# Antibody recognition of a Bacillales dihydroorotate dehydrogenase

The target was a dihydroorotate dehydrogenase from Bacillales, possibly a single domain of it.

Target sequence: MPSLLVVGADHLGNMPEQLANIGFDDVMHLSGRKSQSVRKGIPEKIDAVLVLTDYINHNLTKVIKQQAKDQELPIYYAKRSWCSVQKALCSCEHVCKFMEN

The binder was an antibody Fv, numbered here sequentially along each chain.

Starting design: VH: EVQLVESGGGLVQPGGSLRLSCAASGFTFKDKNMNWVRQAPGKGLEWVGEIKAKVDSYTTHYAESVKGRFTISRDDSKNSLYLQMNSLKTEDTAVYYCARLNDYVGDWRFSNRNPVPWGQGTTVTVSS VL: DIVMTQTPLSLSVTPGQPASISCKSSQSLLDDNGYNSLNWVLQKPGQSPQRLIYEASNRVSGVPDRFSGSGSGTDFTLKISRVEAEDVGVYYCMQSRSLYTFGQGTKLEIK

Predicted starting complex, target first:
């Protein structure tokens, strides 16, 4: 079961349920305003990172991008809307496989 | 499969000691805060204590009723949680569960959509 | 210390009828990010506890949609739209805002 880290916004609303429906049933969230916790590294269980570009501190984006690179994690960018998130994640071959089920 | 399995319960006299274990499997144990919860016969659930993950320096917290007598520890290499119980009282008689209760580790918020199931518990009886 | 108060403590319901359980906290459970740190836990007879609802209103995967949670801050409600025989047990609210505290429990029985 792939695990997704969502970075951005204060509150995800119903996005975790929507993400579960496309195969990300293990979702972790970091607020778009929090920059210090990410300096400890992205947790090992995380398989991919999603950045919500319209709700994130600029410096946090920079740190997350570097850490995802250092840990060889795929990183995706979307606006907070479900249409944008689904489009960003479903352009990846292995993510779209989860939707077929 | 995700599991928590408690063991080490038994009959002990007041003033005695007992060590409980909890074996975890099917999830990344080292990244989770872990908890002990107990239930006295015919009573409700009572939180006993928490040990934080390594990112929070394994900090522990205890309910006032057990503070100074109980010690929580963990071994992340063995996916195991422990409860050392000293100076046991008859009021400590209960079924003891290990559980994952938290919403956050540090600033990382976890979705509890698929929480770790509780184990079956282990029974501690403190009686003369 | 956050005190959690449940009402009623006992509930007897005819199968197919709704049930409602109230939980009130002594302090707000709303965290800095806007999440309510309120959970509903069910312990069926002879079984271990299981979480039903997290973040006040989100169902755990596999929990039937006849269970719904609502409320914010200090006042929370669990509703069962149509009680079934398998729903018997003791329902606890649990706050996770500051350490953890369980309510007293509400025993649900079938008439």
């Amino acid at each position: 079961m792939p695990s997704l880290l969502v970075v951005g916004a204060d509150h995800l609303g119903n996005m975790p349920e929507q993400l579960a429906n496309i195969g990300f049933d293990d979702v972790m969230h970091l607020s778009g305003r929090k920059s210090q916790s990410v300096r400890k590294g992205i947790p090992e269980k995380i398989d991919a990172v999603l950045v919500l570009t319209d709700y994130i501190n600029h410096n946090l984006t920079k740190v997350i991008k570097q850490q995802a690179k250092d840990q060889e994690l795929p990183i995706y960018y979307a606006k907070r809307s479900w249409c944008s998130v689904q489009k960003a994640l479903c352009s990846c071959e292995h993510v779209c496989k989860f939707m077929e089920n | 499969e995700v599991q928590l399995v408690e063991s080490g319960g038994g009959l002990v006299q007041p003033g005695g000691s007992l060590r409980l274990s909890c074996a975890a499997s099917g999830f990344t144990f080292k990244d989770k805060n872990m908890n002990w919860v107990r239930q006295a016969p015919g009573k409700g659930l009572e939180w006993v204590g928490e040990i934080k993950a390594k990112v929070d320096s394994y900090t522990t917290h205890y309910a006032e009723s057990v503070k100074g007598r109980f010690t929580i520890s963990r071994d992340d290499s063995k996916n195991s949680l422990y409860l050392q119980m000293n100076s046991l009282k008859t009021e400590d008689t209960a079924v003891y569960y290990c559980a994952r209760l938290n919403d956050y580790v540090g600033d990382w918020r976890f979705s509890n959509r698929n929480p770790v199931p509780w184990g079956q518990g282990t029974t501690v009886t403190v009686s003369s | 210390d956050i005190v959690m108060t449940q009402t009623p403590l006992s509930l007897s319901v005819t199968p197919g009828q709704p049930a409602s359980i109230s939980c009130k906290s002594s302090q707000s459970l709303l965290d800095d990010n806007g999440y309510n740190s309120l959970n509903w836990v069910l312990q069926k007879p002879g079984q271990s506890p299981q979480r039903l609802i997290y973040e006040a209103s989100n169902r755990v995967s596999g929990v039937p949609d006849r269970f719904s949670g609502s409320g914010s801050g200090t006042d929370f409600t669990l509703k069962i739209s149509r009680v079934e025989a398998e729903d018997v047990g003791v329902y606890y609210c649990m706050q996770s805002r500051s350490l953890y505290t369980f309510g007293q429990g509400t025993k649900l029985e079938i008439k």

The site centred on a target strand running through Val27, Met28, His29 and Leu30. Around it lay helices and loops bearing acidic residues, such as Asp25 and Glu44, and basic ones, such as Lys34 and Lys45. Every structure and effect on binding described here was computed rather than measured.

## The central strand and its flanks

Step 1 changed VH Ser111 to Pro, VH Asn114 to Ser and VL Asn33 to Asp. Ser111 had paired backbone to backbone with target Val27, Asn114 had hydrogen-bonded to the backbone of target Asp25, and Asn33 had only grazed the target. The variant ranked far lower than the start and could not be placed reliably. Proline lacks an amide hydrogen and may have disrupted the pairing, although its effect was not isolated.

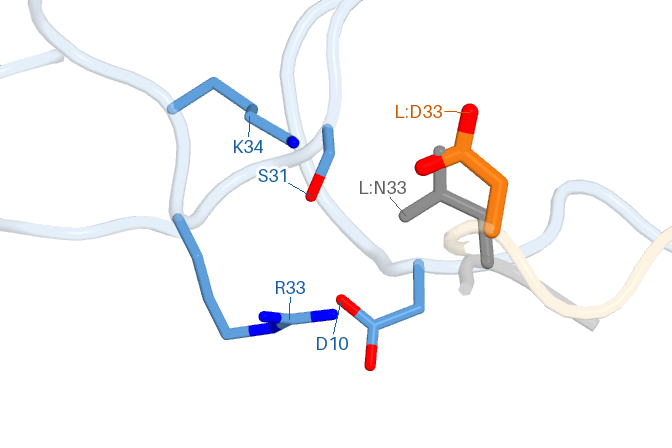
VL Asn33 (gray) to Asp (orange) is overlaid on the earlier pose, with target Asp10, Ser31, Arg33 and Lys34 in blue. The close-ups each come from a single predicted structure, whose polar contacts are dashed; only those that persist from model to model count as bonds in the text.

Step 2 changed only VH Ser111, the partner of target Val27, to Val. Predicted affinity was much lower, and the starting design was retained. No dependable pose emerged, so contacts could not explain the loss.

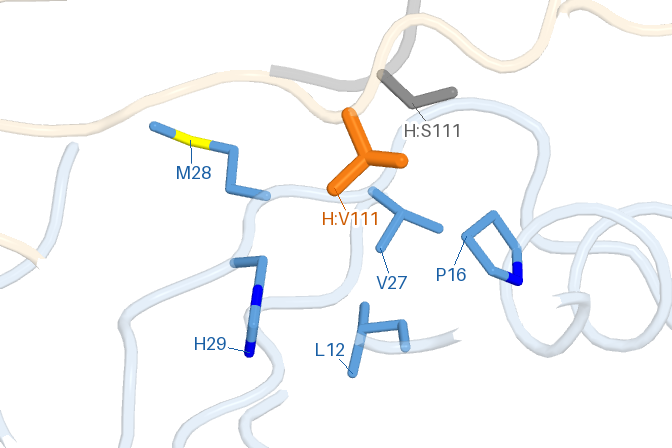
VH Ser111 to Val is shown with target Pro16, Val27 and His29.

In step 3, VH Lys32, which sat in CDR-H1 close to target Lys45, became Tyr. The mutation was predicted to strengthen binding and was carried forward. The tyrosine lay against Lys45 and hydrogen-bonded to it, probably replacing repulsion between like charges with a favorable contact.

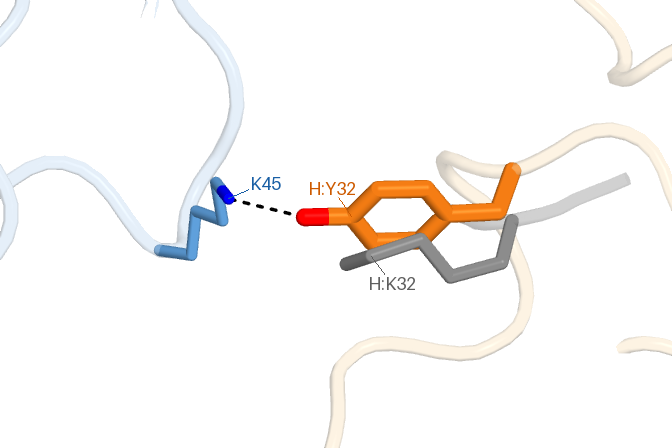
VH Lys32 to Tyr is shown beside target Lys45.

Step 4 changed VH Arg113 to Gly in CDR-H3, where the arginine rested on target Ala20. This ranked far below the best design so far and gave no reliable pose. Losing a long cationic side chain near target Glu17 and Asp25, or loosening the loop, could have been responsible.

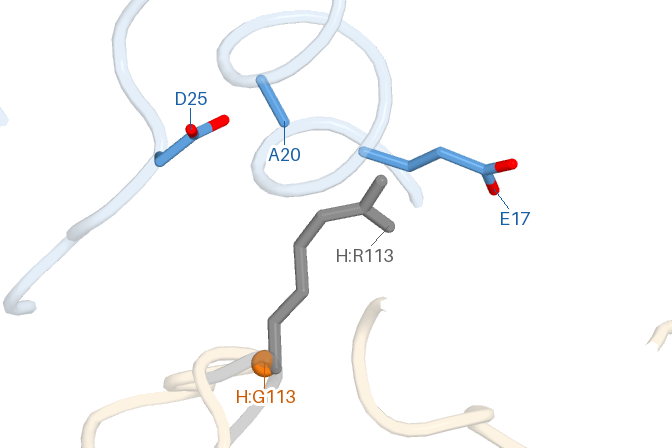
VH Arg113 to Gly is overlaid on the earlier pose near target Glu17, Ala20 and Asp25.

Step 5 combined VH Tyr32 to Phe, Val55 to Phe and Phe110 to Arg. The old residues had touched target Lys45, Lys40 and Met28, respectively. The set was predicted to be very harmful, and the binding geometry became uncertain. A lost hydroxyl, added bulk or a charge beside methionine might each have contributed.

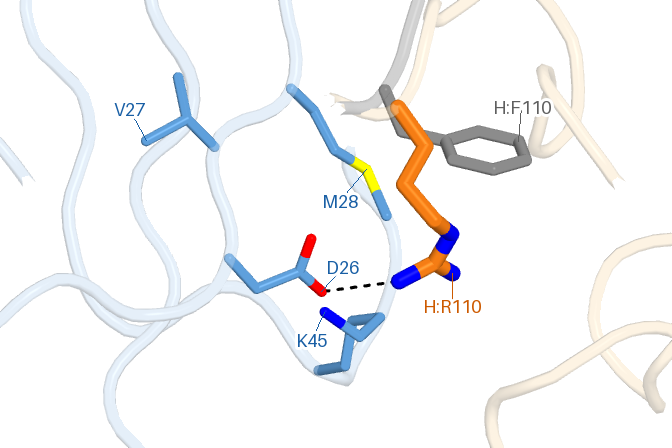
VH Phe110 to Arg appears with target Asp26, Val27, Met28 and Lys45.

Step 6 repeated VH Ser111 to Val, now with VH Tyr32 present and the serine still paired with target Val27. The mutation was predicted to boost binding greatly and was kept. Valine preserved the backbone hydrogen bond and nestled against target Pro16 and Val27, as suits a nonpolar, strand-favoring residue. Since only VH position 32 differed from step 2, the benefit apparently depended on Tyr32, perhaps because it steadied the pose.

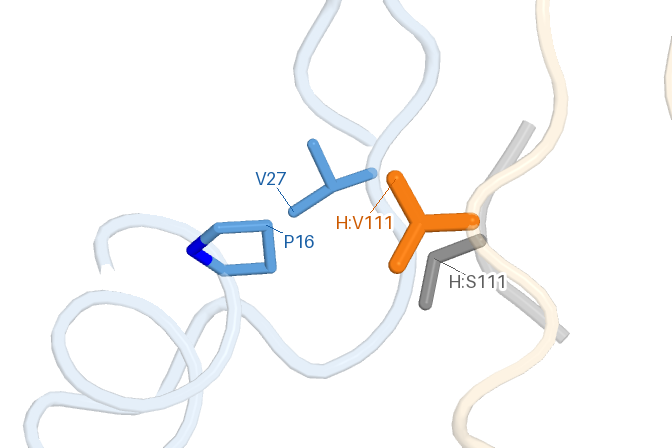
VH Ser111 to Val appears with target Pro16 and Val27.

## The polar rim

Step 7 changed VH Phe110 to Tyr, VH Asn114 to Asp and VL Gly34 to Tyr. On the target, Phe110 had touched Met28, Asn114 had bonded to the Asp25 backbone, and Gly34 had brushed His11. The variant ranked far lower. VH Tyr110 still reached Met28 and VL Tyr34 engaged target Asp10, His11 and Arg33, but VH Asp114 lost the hydrogen bond and VH Asp31 left target Pro43 and Glu44. Placing an acid beside Asp25 was one plausible cause.

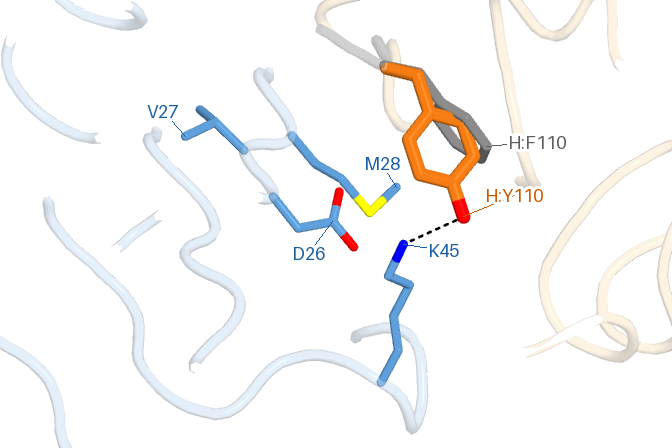
VH Phe110 to Tyr is drawn with target Asp26, Val27, Met28 and Lys45.

In step 8, VH Arg113, still against target Ala20, became His. This was predicted to weaken binding sharply. Histidine touched target Pro16 and Glu17 instead, and VH Asp31 again lost its hold on target Pro43 and Glu44. Shorter and mostly neutral, histidine probably suited this acidic neighbourhood less well.

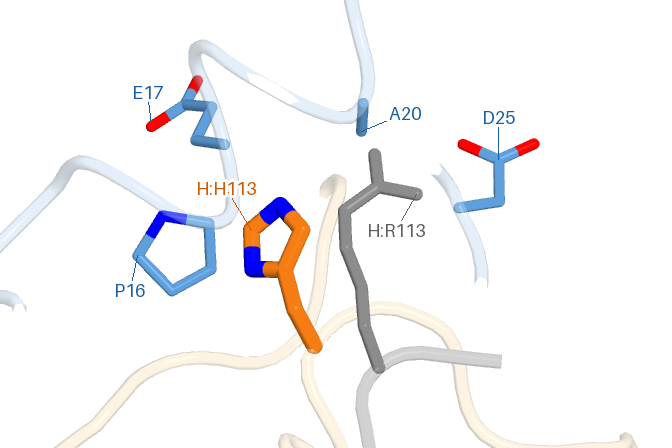
VH Arg113 to His is drawn with target Pro16, Glu17, Ala20 and Asp25.

Step 9 tested VL Asn33 to Asp alone. By then this CDR-L1 asparagine touched target Asp10 and hydrogen-bonded to target Arg33. Predicted affinity was essentially unchanged, and the mutation was not kept. Aspartate formed a salt bridge with target Lys34 and a backbone hydrogen bond to target His11, while VL Tyr35 lost its bond to target Leu12. Gains and losses seemed to cancel.

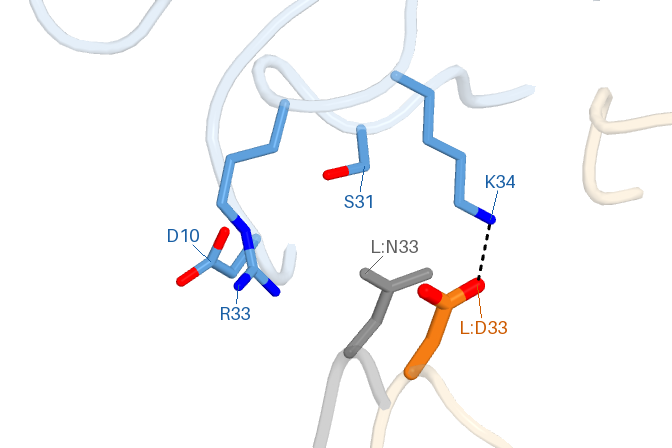
VL Asn33 to Asp is shown among target Asp10, Ser31, Arg33 and Lys34.

Step 10 changed VH Tyr32 to Trp, Asp107 to Tyr and Arg109 to Ser. On the target, Tyr32 had engaged Lys45, Asp107 had touched Lys34 and hydrogen-bonded to Ser37, and Arg109 had paired with the His29 backbone. Together they were predicted to diminish binding severely. No trustworthy pose remained, possibly because several polar contacts were disturbed at once.

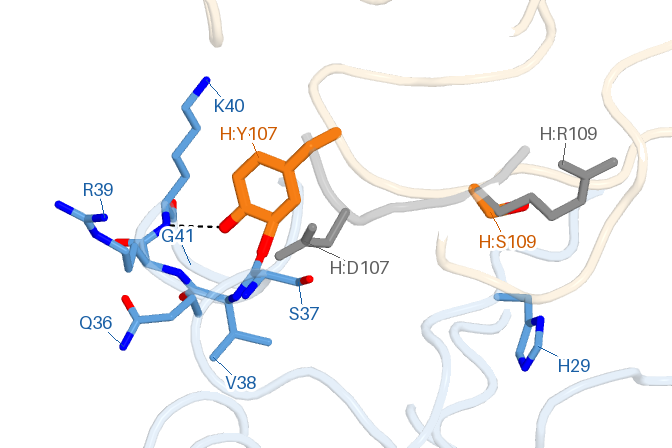
VH Asp107 to Tyr and Arg109 to Ser appear with target His29, Ser37 and nearby residues.

## The hydrophobic pocket and adjoining loop

Step 11 combined VH Val55 to Leu, VH Trp108 to Tyr and VL Asn33 to Asp. Val55 had contacted target Lys40, and Asn33 target Asp10 and Arg33. Trp108 had occupied a pocket that included target Leu5, Met28, Leu30, Val38 and Pro43. The variant ranked higher, and all three mutations were carried forward.

Tyr108 kept those pocket contacts and added a hydrogen bond to the backbone of target Gly41. Leu55 stayed on Lys40, and Asp33 bridged to target Lys34. Because Asp33 alone had been neutral, the gain probably involved one or both VH mutations.

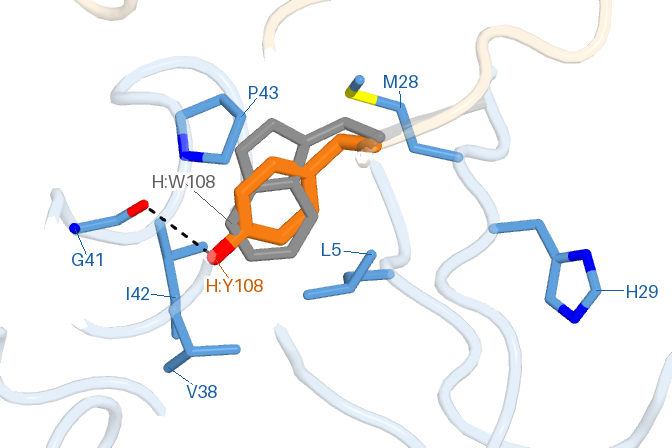
VH Trp108 to Tyr is shown with target Leu5, Met28, Val38, Gly41 and Pro43.

In step 12, VH Thr28, which leaned on target Lys45, became Val. The mutation was predicted to be harmless but no help, and threonine stayed. Valine touched both Glu44 and Lys45 of the target, suggesting that extra nonpolar contact with this charged loop was worth little.

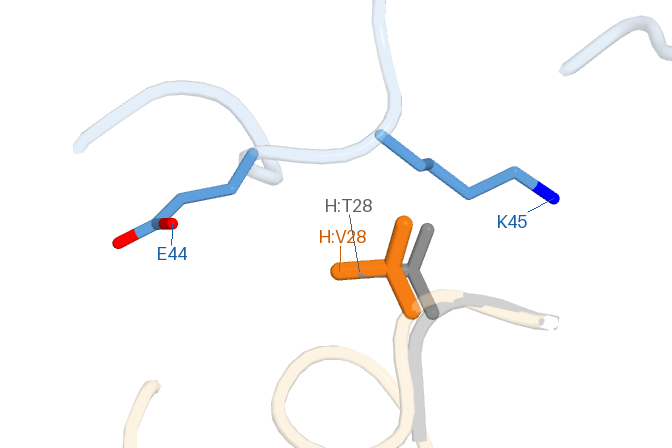
VH Thr28 to Val is shown beside target Glu44 and Lys45.

Step 13 changed VH Asp107 to Thr, Tyr108 to Gln and Val111 to Thr. Their respective target partners had been Lys34 and Ser37, the pocket, and Pro16 and Val27. Predicted affinity was far lower, with no well-defined pose. Putting polar groups against nonpolar surfaces was a likely cost, though no single mutation could be blamed.

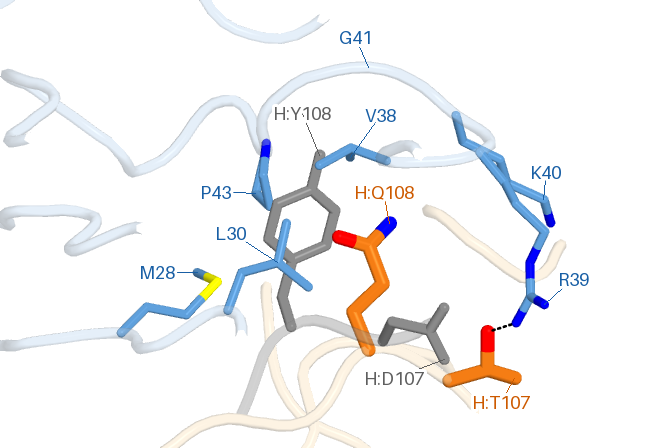
VH Tyr108 to Gln and Asp107 to Thr appear with target Met28, Leu30, Val38 and Pro43.

Step 14 changed VH Tyr108, which filled the pocket and bonded to target Gly41, to Phe. The variant ranked about the same, so tyrosine remained. Phenylalanine kept most pocket contacts without the hydrogen bond, implying that the ring mattered more than the hydroxyl.

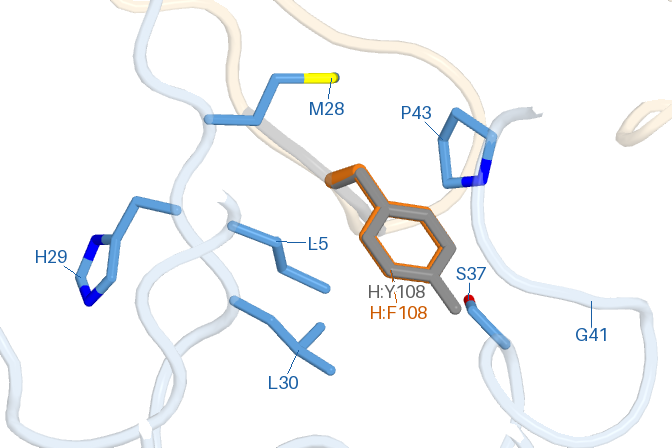
VH Tyr108 to Phe is drawn with target Leu5, Leu30, Ser37, Gly41 and Pro43.

Step 15 combined VH Asp107 to Glu, Tyr108 to Asn and Arg113 to Tyr. Asp107 had engaged target Lys34 and Ser37, Tyr108 had sat in the pocket, and Arg113 had formed a salt bridge with target Asp25. The set was predicted to weaken binding greatly and was dropped. Without a credible pose, loss of the pocket ring and of the positive charge remained only possible explanations.

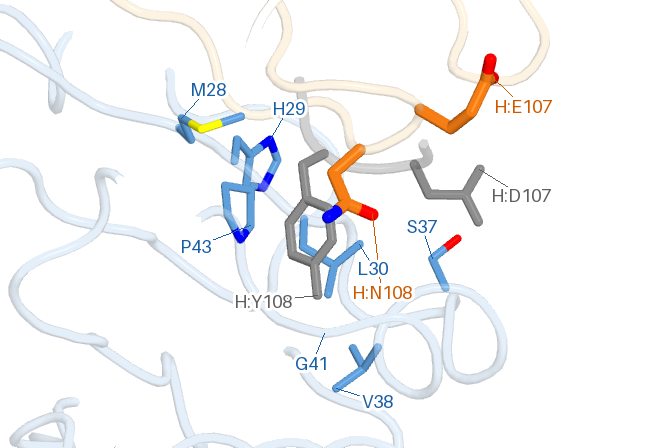
VH Tyr108 to Asn and Asp107 to Glu are overlaid on the earlier pose near target Met28, Leu30, Ser37 and Val38.

## The interface as a whole

The best design overall came from step 11 and ranked far higher than the start, with a confidently predicted interface. It carried VH Tyr32, Leu55, Tyr108 and Val111, together with VL Asp33.

Final design: VH: EVQLVESGGGLVQPGGSLRLSCAASGFTFKDYNMNWVRQAPGKGLEWVGEIKAKLDSYTTHYAESVKGRFTISRDDSKNSLYLQMNSLKTEDTAVYYCARLNDYVGDYRFVNRNPVPWGQGTTVTVSS VL: DIVMTQTPLSLSVTPGQPASISCKSSQSLLDDDGYNSLNWVLQKPGQSPQRLIYEASNRVSGVPDRFSGSGSGTDFTLKISRVEAEDVGVYYCMQSRSLYTFGQGTKLEIK

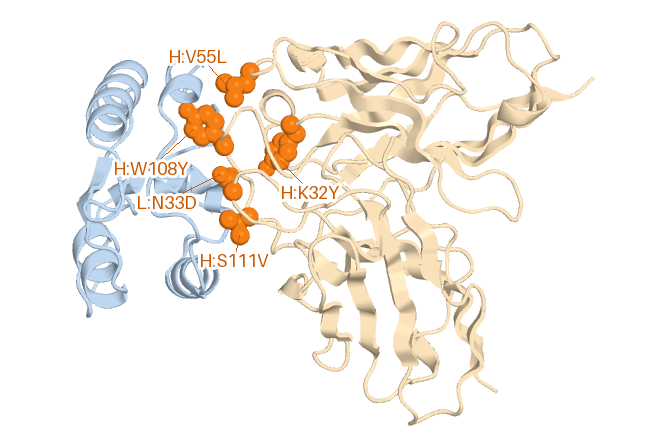
The final complex shows the target in pale blue and the binder in pale orange, with side chains that differ from the start as orange spheres.

The predictions favored a CDR-H3 that paired with the target strand through the backbones of VH Arg109 and Val111 and set an aromatic ring, Tyr or Phe, in the pocket from VH position 108. Beside target Lys45, they preferred tyrosine to lysine at VH position 32, and valine at VH position 111 helped only with that tyrosine present. Near target Asp25, they preferred VH Arg113 to glycine or histidine. VH position 28 accepted Thr or Val, and VL position 33 Asn or Asp.

On weaker evidence from combined mutations, the predictions also favored keeping VH Asp107, Phe110 and Asn114, and avoiding proline in the paired strand, small polar residues in the pocket and an acid next to target Asp25.